Biochemist: A tyrosine sits on a target helix, among acidic side chains and a leucine. What protein is this, and what are we starting from?

Structural biologist: It is the histidine biosynthesis bifunctional protein HisIE from the Terrabacteria group, possibly just one domain, and the binder is a nanobody. Every structure and binding outcome here comes from prediction, not measurement.

Target: MIPAVVIEEDTKEVLMLAYMNEEAYDKTLETKRTWFYSRSRQSLWNKGGTSGNIQYVQSLYLDCDQDAIAVVVKQVGPACHTGEKTCFHYKII

Starting nanobody: QVQLQESGGGLVQPGGSLRLSCAASGSISSFSAMGWYRQPPGKQREWVATILRSGTTFYADSVKGRFAISRDNAKNTVYLQMNDLKPEDTAVYYCNAARFYRISWGQGTQVTVSS

Predicted starting complex, target first:
Amino acid sequence: MIPAVVIEEDTKEVLMLAYMNEEAYDKTLETKRTWFYSRSRQSLWNKGGTSGNIQYVQSLYLDCDQDAIAVVVKQVGPACHTGEKTCFHYKII
Amino acid sequence: QVQLQESGGGLVQPGGSLRLSCAASGSISSFSAMGWYRQPPGKQREWVATILRSGTTFYADSVKGRFAISRDNAKNTVYLQMNDLKPEDTAVYYCNAARFYRISWGQGTQVTVSS
Repeated sequence: MIPAVVIEEDTKEVLMLAYMNEEAYDKTLETKRTWFYSRSRQSLWNKGGTSGNIQYVQSLYLDCDQDAIAVVVKQVGPACHTGEKTCFHYKII
Repeated sequence: QVQLQESGGGLVQPGGSLRLSCAASGSISSFSAMGWYRQPPGKQREWVATILRSGTTFYADSVKGRFAISRDNAKNTVYLQMNDLKPEDTAVYYCNAARFYRISWGQGTQVTVSS
């Protein structure tokens, strides 16, 4: 499992963080749509598959230690299931 | 641990063609991706092309329509066909192979495009 941070191409905003196994990673590359793995559901999921809030992959980077991925996307609609643009919308400081 | 060895580099005139080869010490069919990068003189290494296990290919904008990545699983070799070469294509070309997020690099082969 590798963490994937999703970044909006135009704004450079961090939209969400999720995890990929090898199958999710391969599907993301092949389809140019973000695919993730849910440990709680033990299954793959395609972001926006139900909501239509699709993430179109523009580029994908592995970090220098090869332990995280950055996925640059064009986001249709809000990225968060709460309806917010990003999943990082609860300010602490 | 796979070892990768590039070959086919050299000196070529503008507009010319070269085919680079990347021979792997083991089966390439199990890698999720293989690709080519290049390092121009005095610049950072930049991505050129990727071929996925499925055969799907991706290219940098600067080489689209001129370069073609391919592979031969039986020979454990990945190729980069470079056509319509330009002076800005001058670089050391490296191949890589990825099993998921684990990457192996070759030693590089020099390509020089000059009149």

Numbering runs sequentially along each chain, without an antibody scheme. The tyrosine is the target's Tyr25. The binder's CDR3 meets it and the target's Ile2, Leu62 and Gln66, while CDR2 lies against the target's Glu22, Asp26, Leu29, Glu30 and Lys32.

Biochemist: Suppose we change the binder's Tyr101 to Thr, in CDR3. Is that an upgrade?

Structural biologist: No, the prediction is more of a wash. Tyrosine rests on the target's Ile2. Threonine keeps that contact, reaches Leu62 and hydrogen-bonds to the Gln66 backbone, to no net advantage. The starting design remains the current lead.

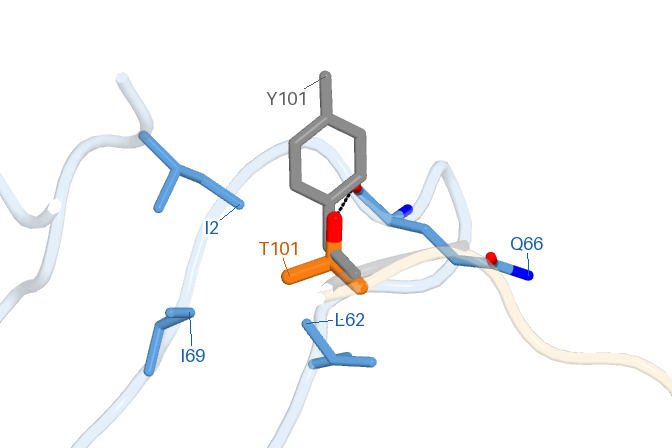
Tyr101 to Thr near the target's Ile2, Leu62 and Gln66, with the old side chain gray, the new one orange and target residues blue. Throughout, dashed lines are the polar contacts of just the one model drawn; a bond that most other predictions lack is treated as absent in the text.

Biochemist: Does Arg53 to His in CDR2, with Ile103 to Thr in CDR3, disrupt association?

Structural biologist: No, predicted association is about the same. His53 gives up the salt bridges to the target's Glu22 and Asp26. Thr103 leaves the target's Leu62 but still hydrogen-bonds to Gln66. The binder's Arg99 now pairs with Glu22, perhaps compensating. Neither change is kept.

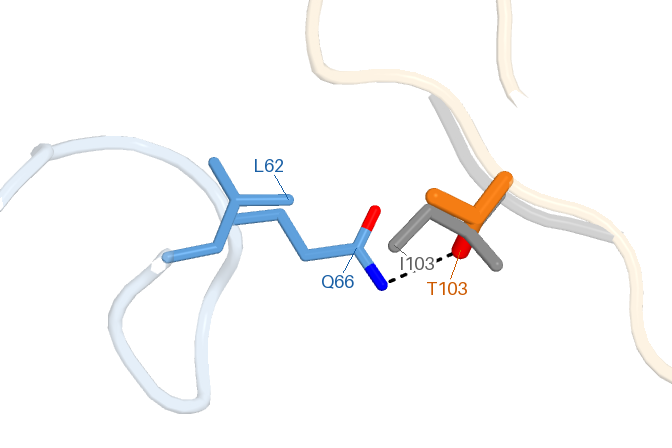
Ile103 to Thr beside the target's Leu62 and Gln66.

Biochemist: I'm tempted to skip Tyr101 to Thr combined with Arg102 to Trp. Would I miss a better binder?

Structural biologist: Yes, it is predicted to bind better, and it becomes the current lead. Thr101 again touches the target's Ile2, Leu62 and Gln66, and the binder's Arg99 forms a salt bridge with Glu22. Since Thr101 alone is neutral, Trp102 seems to make the difference. Yet it only grazes Gln66, as arginine does, so it may act by shaping CDR3.

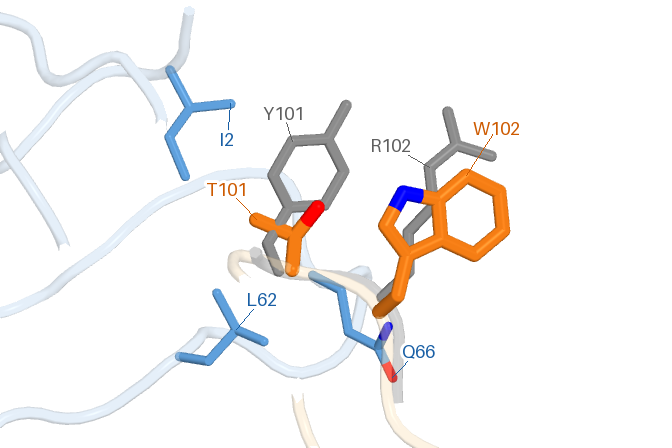
Tyr101 to Thr and Arg102 to Trp, with the target's Ile2, Leu62 and Gln66.

Biochemist: Would Ser30 to Gly in CDR1, plus Trp102 back to Arg, be an upgrade?

Structural biologist: No, a predicted downgrade. Neither position engages the target much before or after, but the binder's Arg99 loses Glu22, and Thr101 loses its backbone hydrogen bond to Gln66. That fits an indirect role for tryptophan, though this variant cannot separate the changes. The current lead stands.

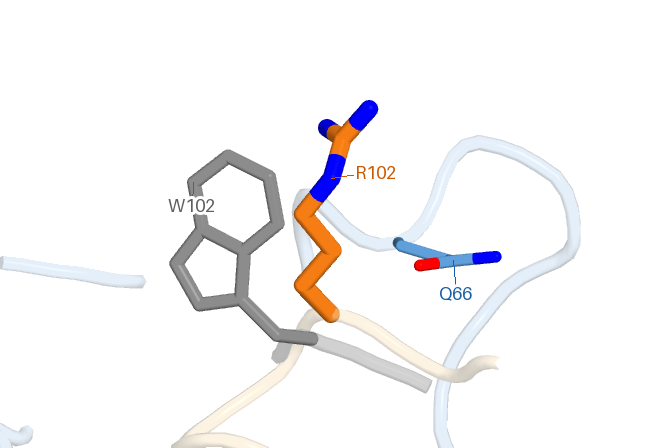
Trp102 to Arg near the target's Gln66.

Biochemist: Does Ala98 to Asn, in CDR3, disrupt association?

Structural biologist: No, association is predicted to improve greatly. Alanine makes no lasting contact, whereas asparagine lies against the target's Tyr25 and hydrogen-bonds to it. The binder's Ser32 also settles onto Tyr25 and bonds to Asp26, although Thr101 lets go of Leu62. A compact amide seems well suited to a tyrosine, which offers both a ring and a hydroxyl. Asn98 joins Thr101 and Trp102 in the current lead.

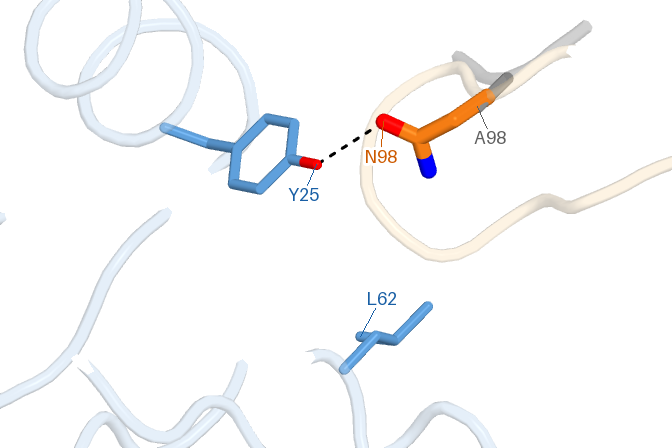
Ala98 to Asn with the target's Tyr25 and Leu62.

Biochemist: If I leave out Arg53 to Tyr, am I missing a better binder?

Structural biologist: No, leave it out; predicted binding declines. Arginine's salt bridge to the target's Asp26 gives way to a glancing contact with Glu30, and the binder's Ser32 comes off Tyr25. Charge probably helps here, but the earlier His53 variant tolerates losing it, so the bulky ring or the disturbed Ser32 may also matter.

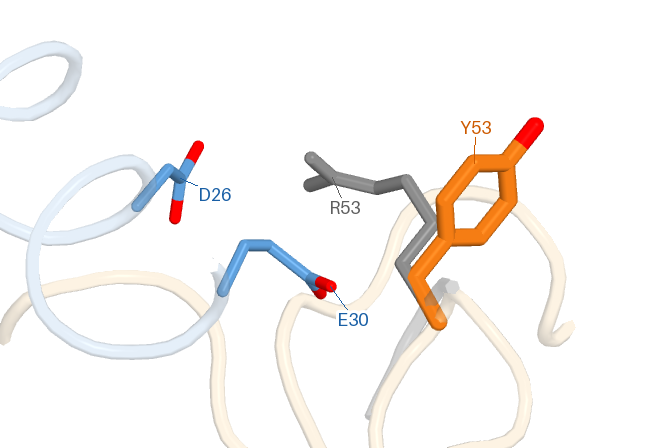
Arg53 to Tyr near the target's Asp26 and Glu30.

Biochemist: Suppose we swap Thr101 to Ile. An upgrade?

Structural biologist: No, the modelled binding is much the same. Both residues touch the target's Ile2 and bond to Gln66 through the backbone, so threonine's hydroxyl looks dispensable. Thr101 stays.

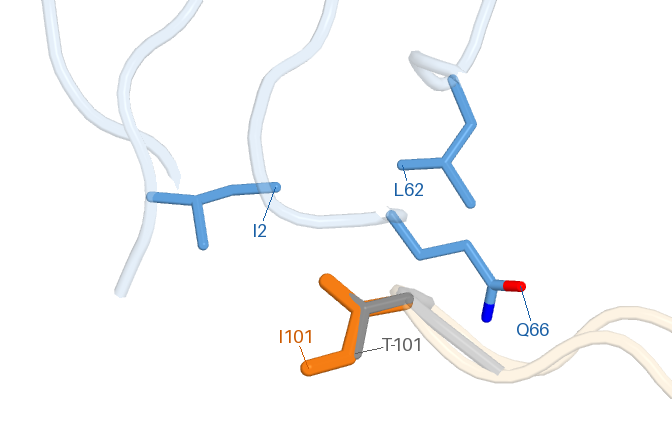
Thr101 to Ile among the target's Ile2, Leu62 and Gln66.

Biochemist: Does Ser30 to Gly by itself disrupt association?

Structural biologist: No, association is expected to be unaffected, and we keep serine. Neither residue holds a contact with the target. That points to the loss of Trp102 as the likelier cause of the earlier decline.

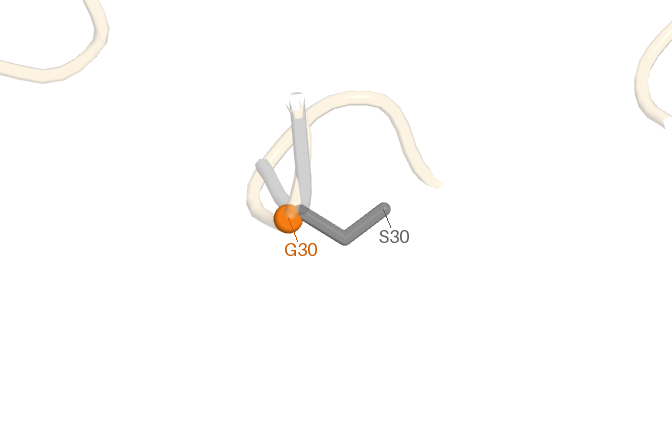
Ser30 to Gly, with no target residue close enough to draw.

Biochemist: I'm inclined to drop Ser30 to Gly paired with Phe58 to Asp in CDR2. Would I lose a better binder?

Structural biologist: No, it is predicted to bind about the same. Phenylalanine leans on the target's Lys32, and aspartate makes no stable contact despite its complementary charge. The binder's Arg53 gains a backbone hydrogen bond to Glu30, and Gly30 stays out of contact. Neither change carries forward.

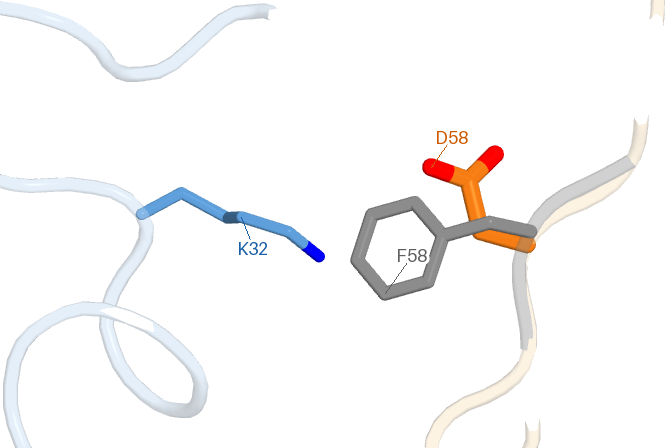
Phe58 to Asp beside the target's Lys32.

Biochemist: Would Ser32 to Asn in CDR1, with Phe100 to Ser in CDR3, be an upgrade?

Structural biologist: No, a large predicted downgrade, with no reliable placement of the binder. In the current lead, Phe100 nestles against the target's Ile2, Asn21, Glu22 and Tyr25, while Ser32 meets Tyr25 and Asp26. Removing the ring could leave a hollow, and asparagine could crowd the helix, but we cannot divide the blame.

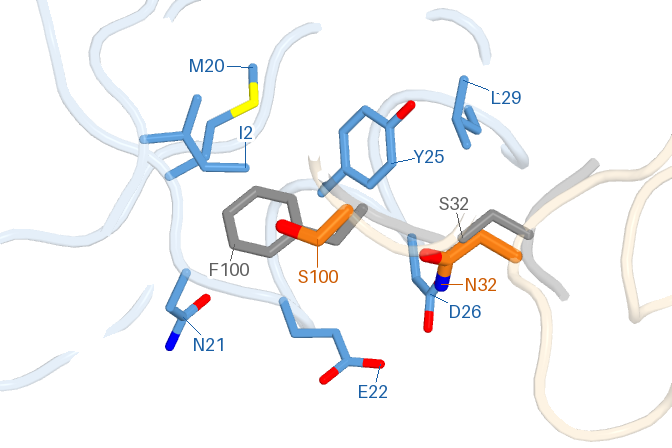
Phe100 to Ser and Ser32 to Asn, with target residues including Ile2, Glu22, Tyr25 and Asp26.

Biochemist: Does Arg99 to Phe, together with Phe100 to Pro, disrupt association?

Structural biologist: Yes, severely in the prediction, and again the binder's position is uncertain. Phenylalanine cannot replace arginine's salt bridge to the target's Glu22. Proline lacks the broad ring that meets Ile2 and Tyr25, and it constrains the backbone. Either change could be responsible.

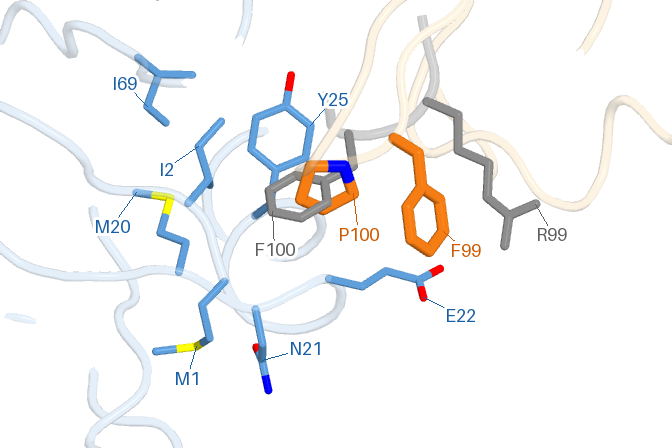
Arg99 to Phe and Phe100 to Pro, with target residues including Ile2, Glu22 and Tyr25.

Biochemist: Would passing over Phe58 to His cost me a better binder?

Structural biologist: No, computed binding is about level. Histidine preserves the contact with the target's Lys32, and the binder's Arg53 adds a backbone hydrogen bond to Glu30. With aspartate also tolerated, this position seems permissive. Phe58 stays.

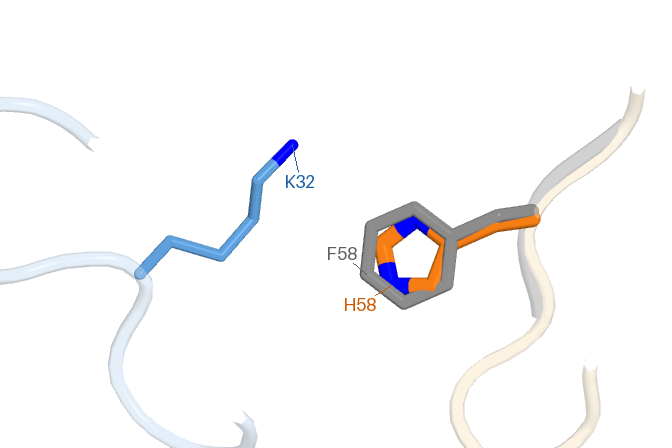
Phe58 to His next to the target's Lys32.

Biochemist: Suppose we combine Leu52 to Asn in CDR2 with Phe100 to His. Is that an upgrade?

Structural biologist: No, it is predicted to be far worse. Leu52 touches the target's Leu29 and Glu30; asparagine keeps only Leu29, adding a hydrogen bond to its backbone. His100 retains phenylalanine's neighbors and bonds to the target's Met20 backbone. Those contacts don't explain the decline. Burying polar groups where hydrophobic ones fit may cost more than the new bonds repay, though neither change is isolated.

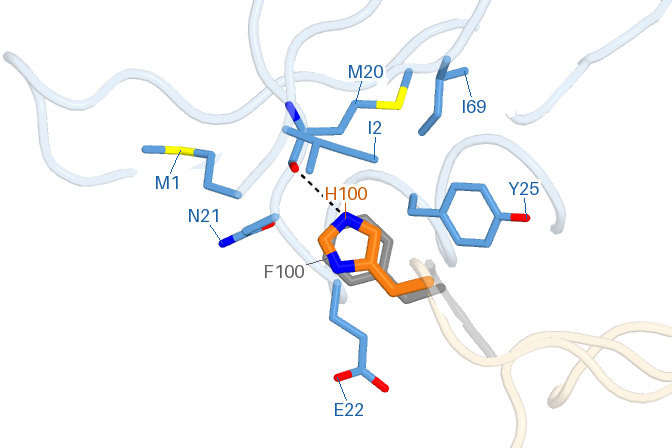
Phe100 to His among target residues including Ile2, Met20, Glu22 and Tyr25.

Biochemist: Does Arg99 to Ser disrupt association?

Structural biologist: Yes, the model shows a large loss. Serine hydrogen-bonds to the target's Glu22 but lacks arginine's charge and long packing surface. The binder's Thr101 also loses Ile2 and Gln66, and new contacts from Thr56 to Glu30 and Phe100 to Met1 don't make up for it. Arg99 probably helps hold CDR3 in place.

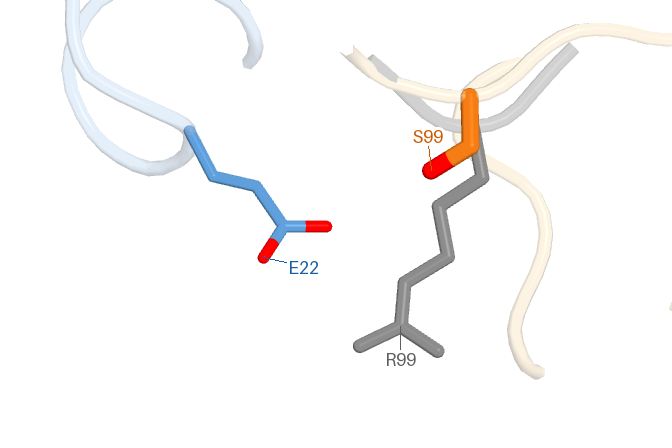
Arg99 to Ser facing the target's Glu22.

Biochemist: I'm tempted to drop Asn98 to Arg. Would I miss a better binder?

Structural biologist: No, predicted binding falls sharply, and no trustworthy arrangement emerges. Asparagine fits against the target's Tyr25 and hydrogen-bonds to it. Alanine at least allows docking, so arginine's length or charge is probably a poor fit for this space.

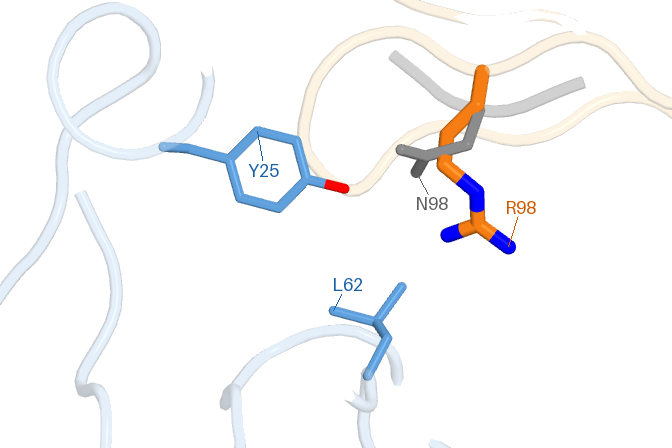
Asn98 to Arg near the target's Tyr25 and Leu62.

Biochemist: Would Arg53 to Lys with Thr101 to Val be an upgrade?

Structural biologist: No, a predicted wash. Lysine keeps the salt bridge to the target's Asp26, and valine keeps the Ile2 contact and the backbone bond to Gln66. Both preserve the relevant chemistry, and the current lead is unchanged.

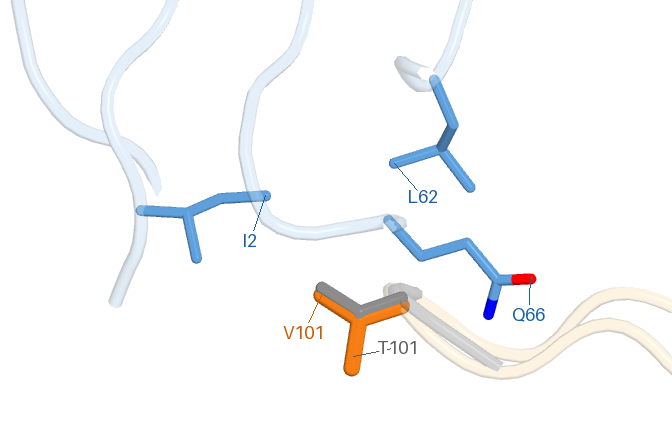
Thr101 to Val with the target's Ile2, Leu62 and Gln66.

Biochemist: Which design comes out best overall?

Structural biologist: The one carrying Ala98 to Asn, Tyr101 to Thr and Arg102 to Trp. It is predicted to bind far better than the start, with a confidently modelled interface.

Final nanobody: QVQLQESGGGLVQPGGSLRLSCAASGSISSFSAMGWYRQPPGKQREWVATILRSGTTFYADSVKGRFAISRDNAKNTVYLQMNDLKPEDTAVYYCNANRFTWISWGQGTQVTVSS

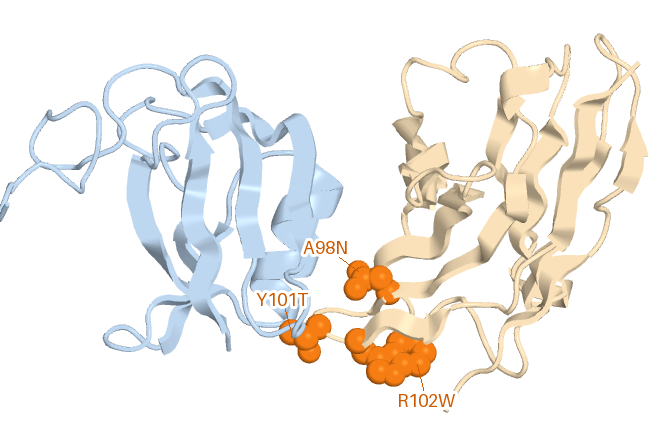
The final complex, with the target pale blue, the binder pale orange and side chains that differ from the start as orange spheres.

Biochemist: So what does this target want from a binder?

Structural biologist: The predictions favor a grip centered on the target's Tyr25 and its acidic neighbors. On the binder, that means a compact hydrogen-bonding Asn98 against Tyr25 and a long, positive Arg99 at Glu22. Trp102 appears to help indirectly. Hydrophobic Phe100 and Leu52 and small Ser32 look worth keeping, though that evidence comes only from paired changes.

Position 53 takes arginine or lysine opposite Asp26, position 101 accepts threonine, valine or isoleucine against Ile2, and positions 30 and 58 are forgiving. The predictions argue against arginine at 98, serine at 99, tyrosine at 53, and trading the hydrophobic contacts at 52 and 100 for polar ones, even when extra hydrogen bonds appear.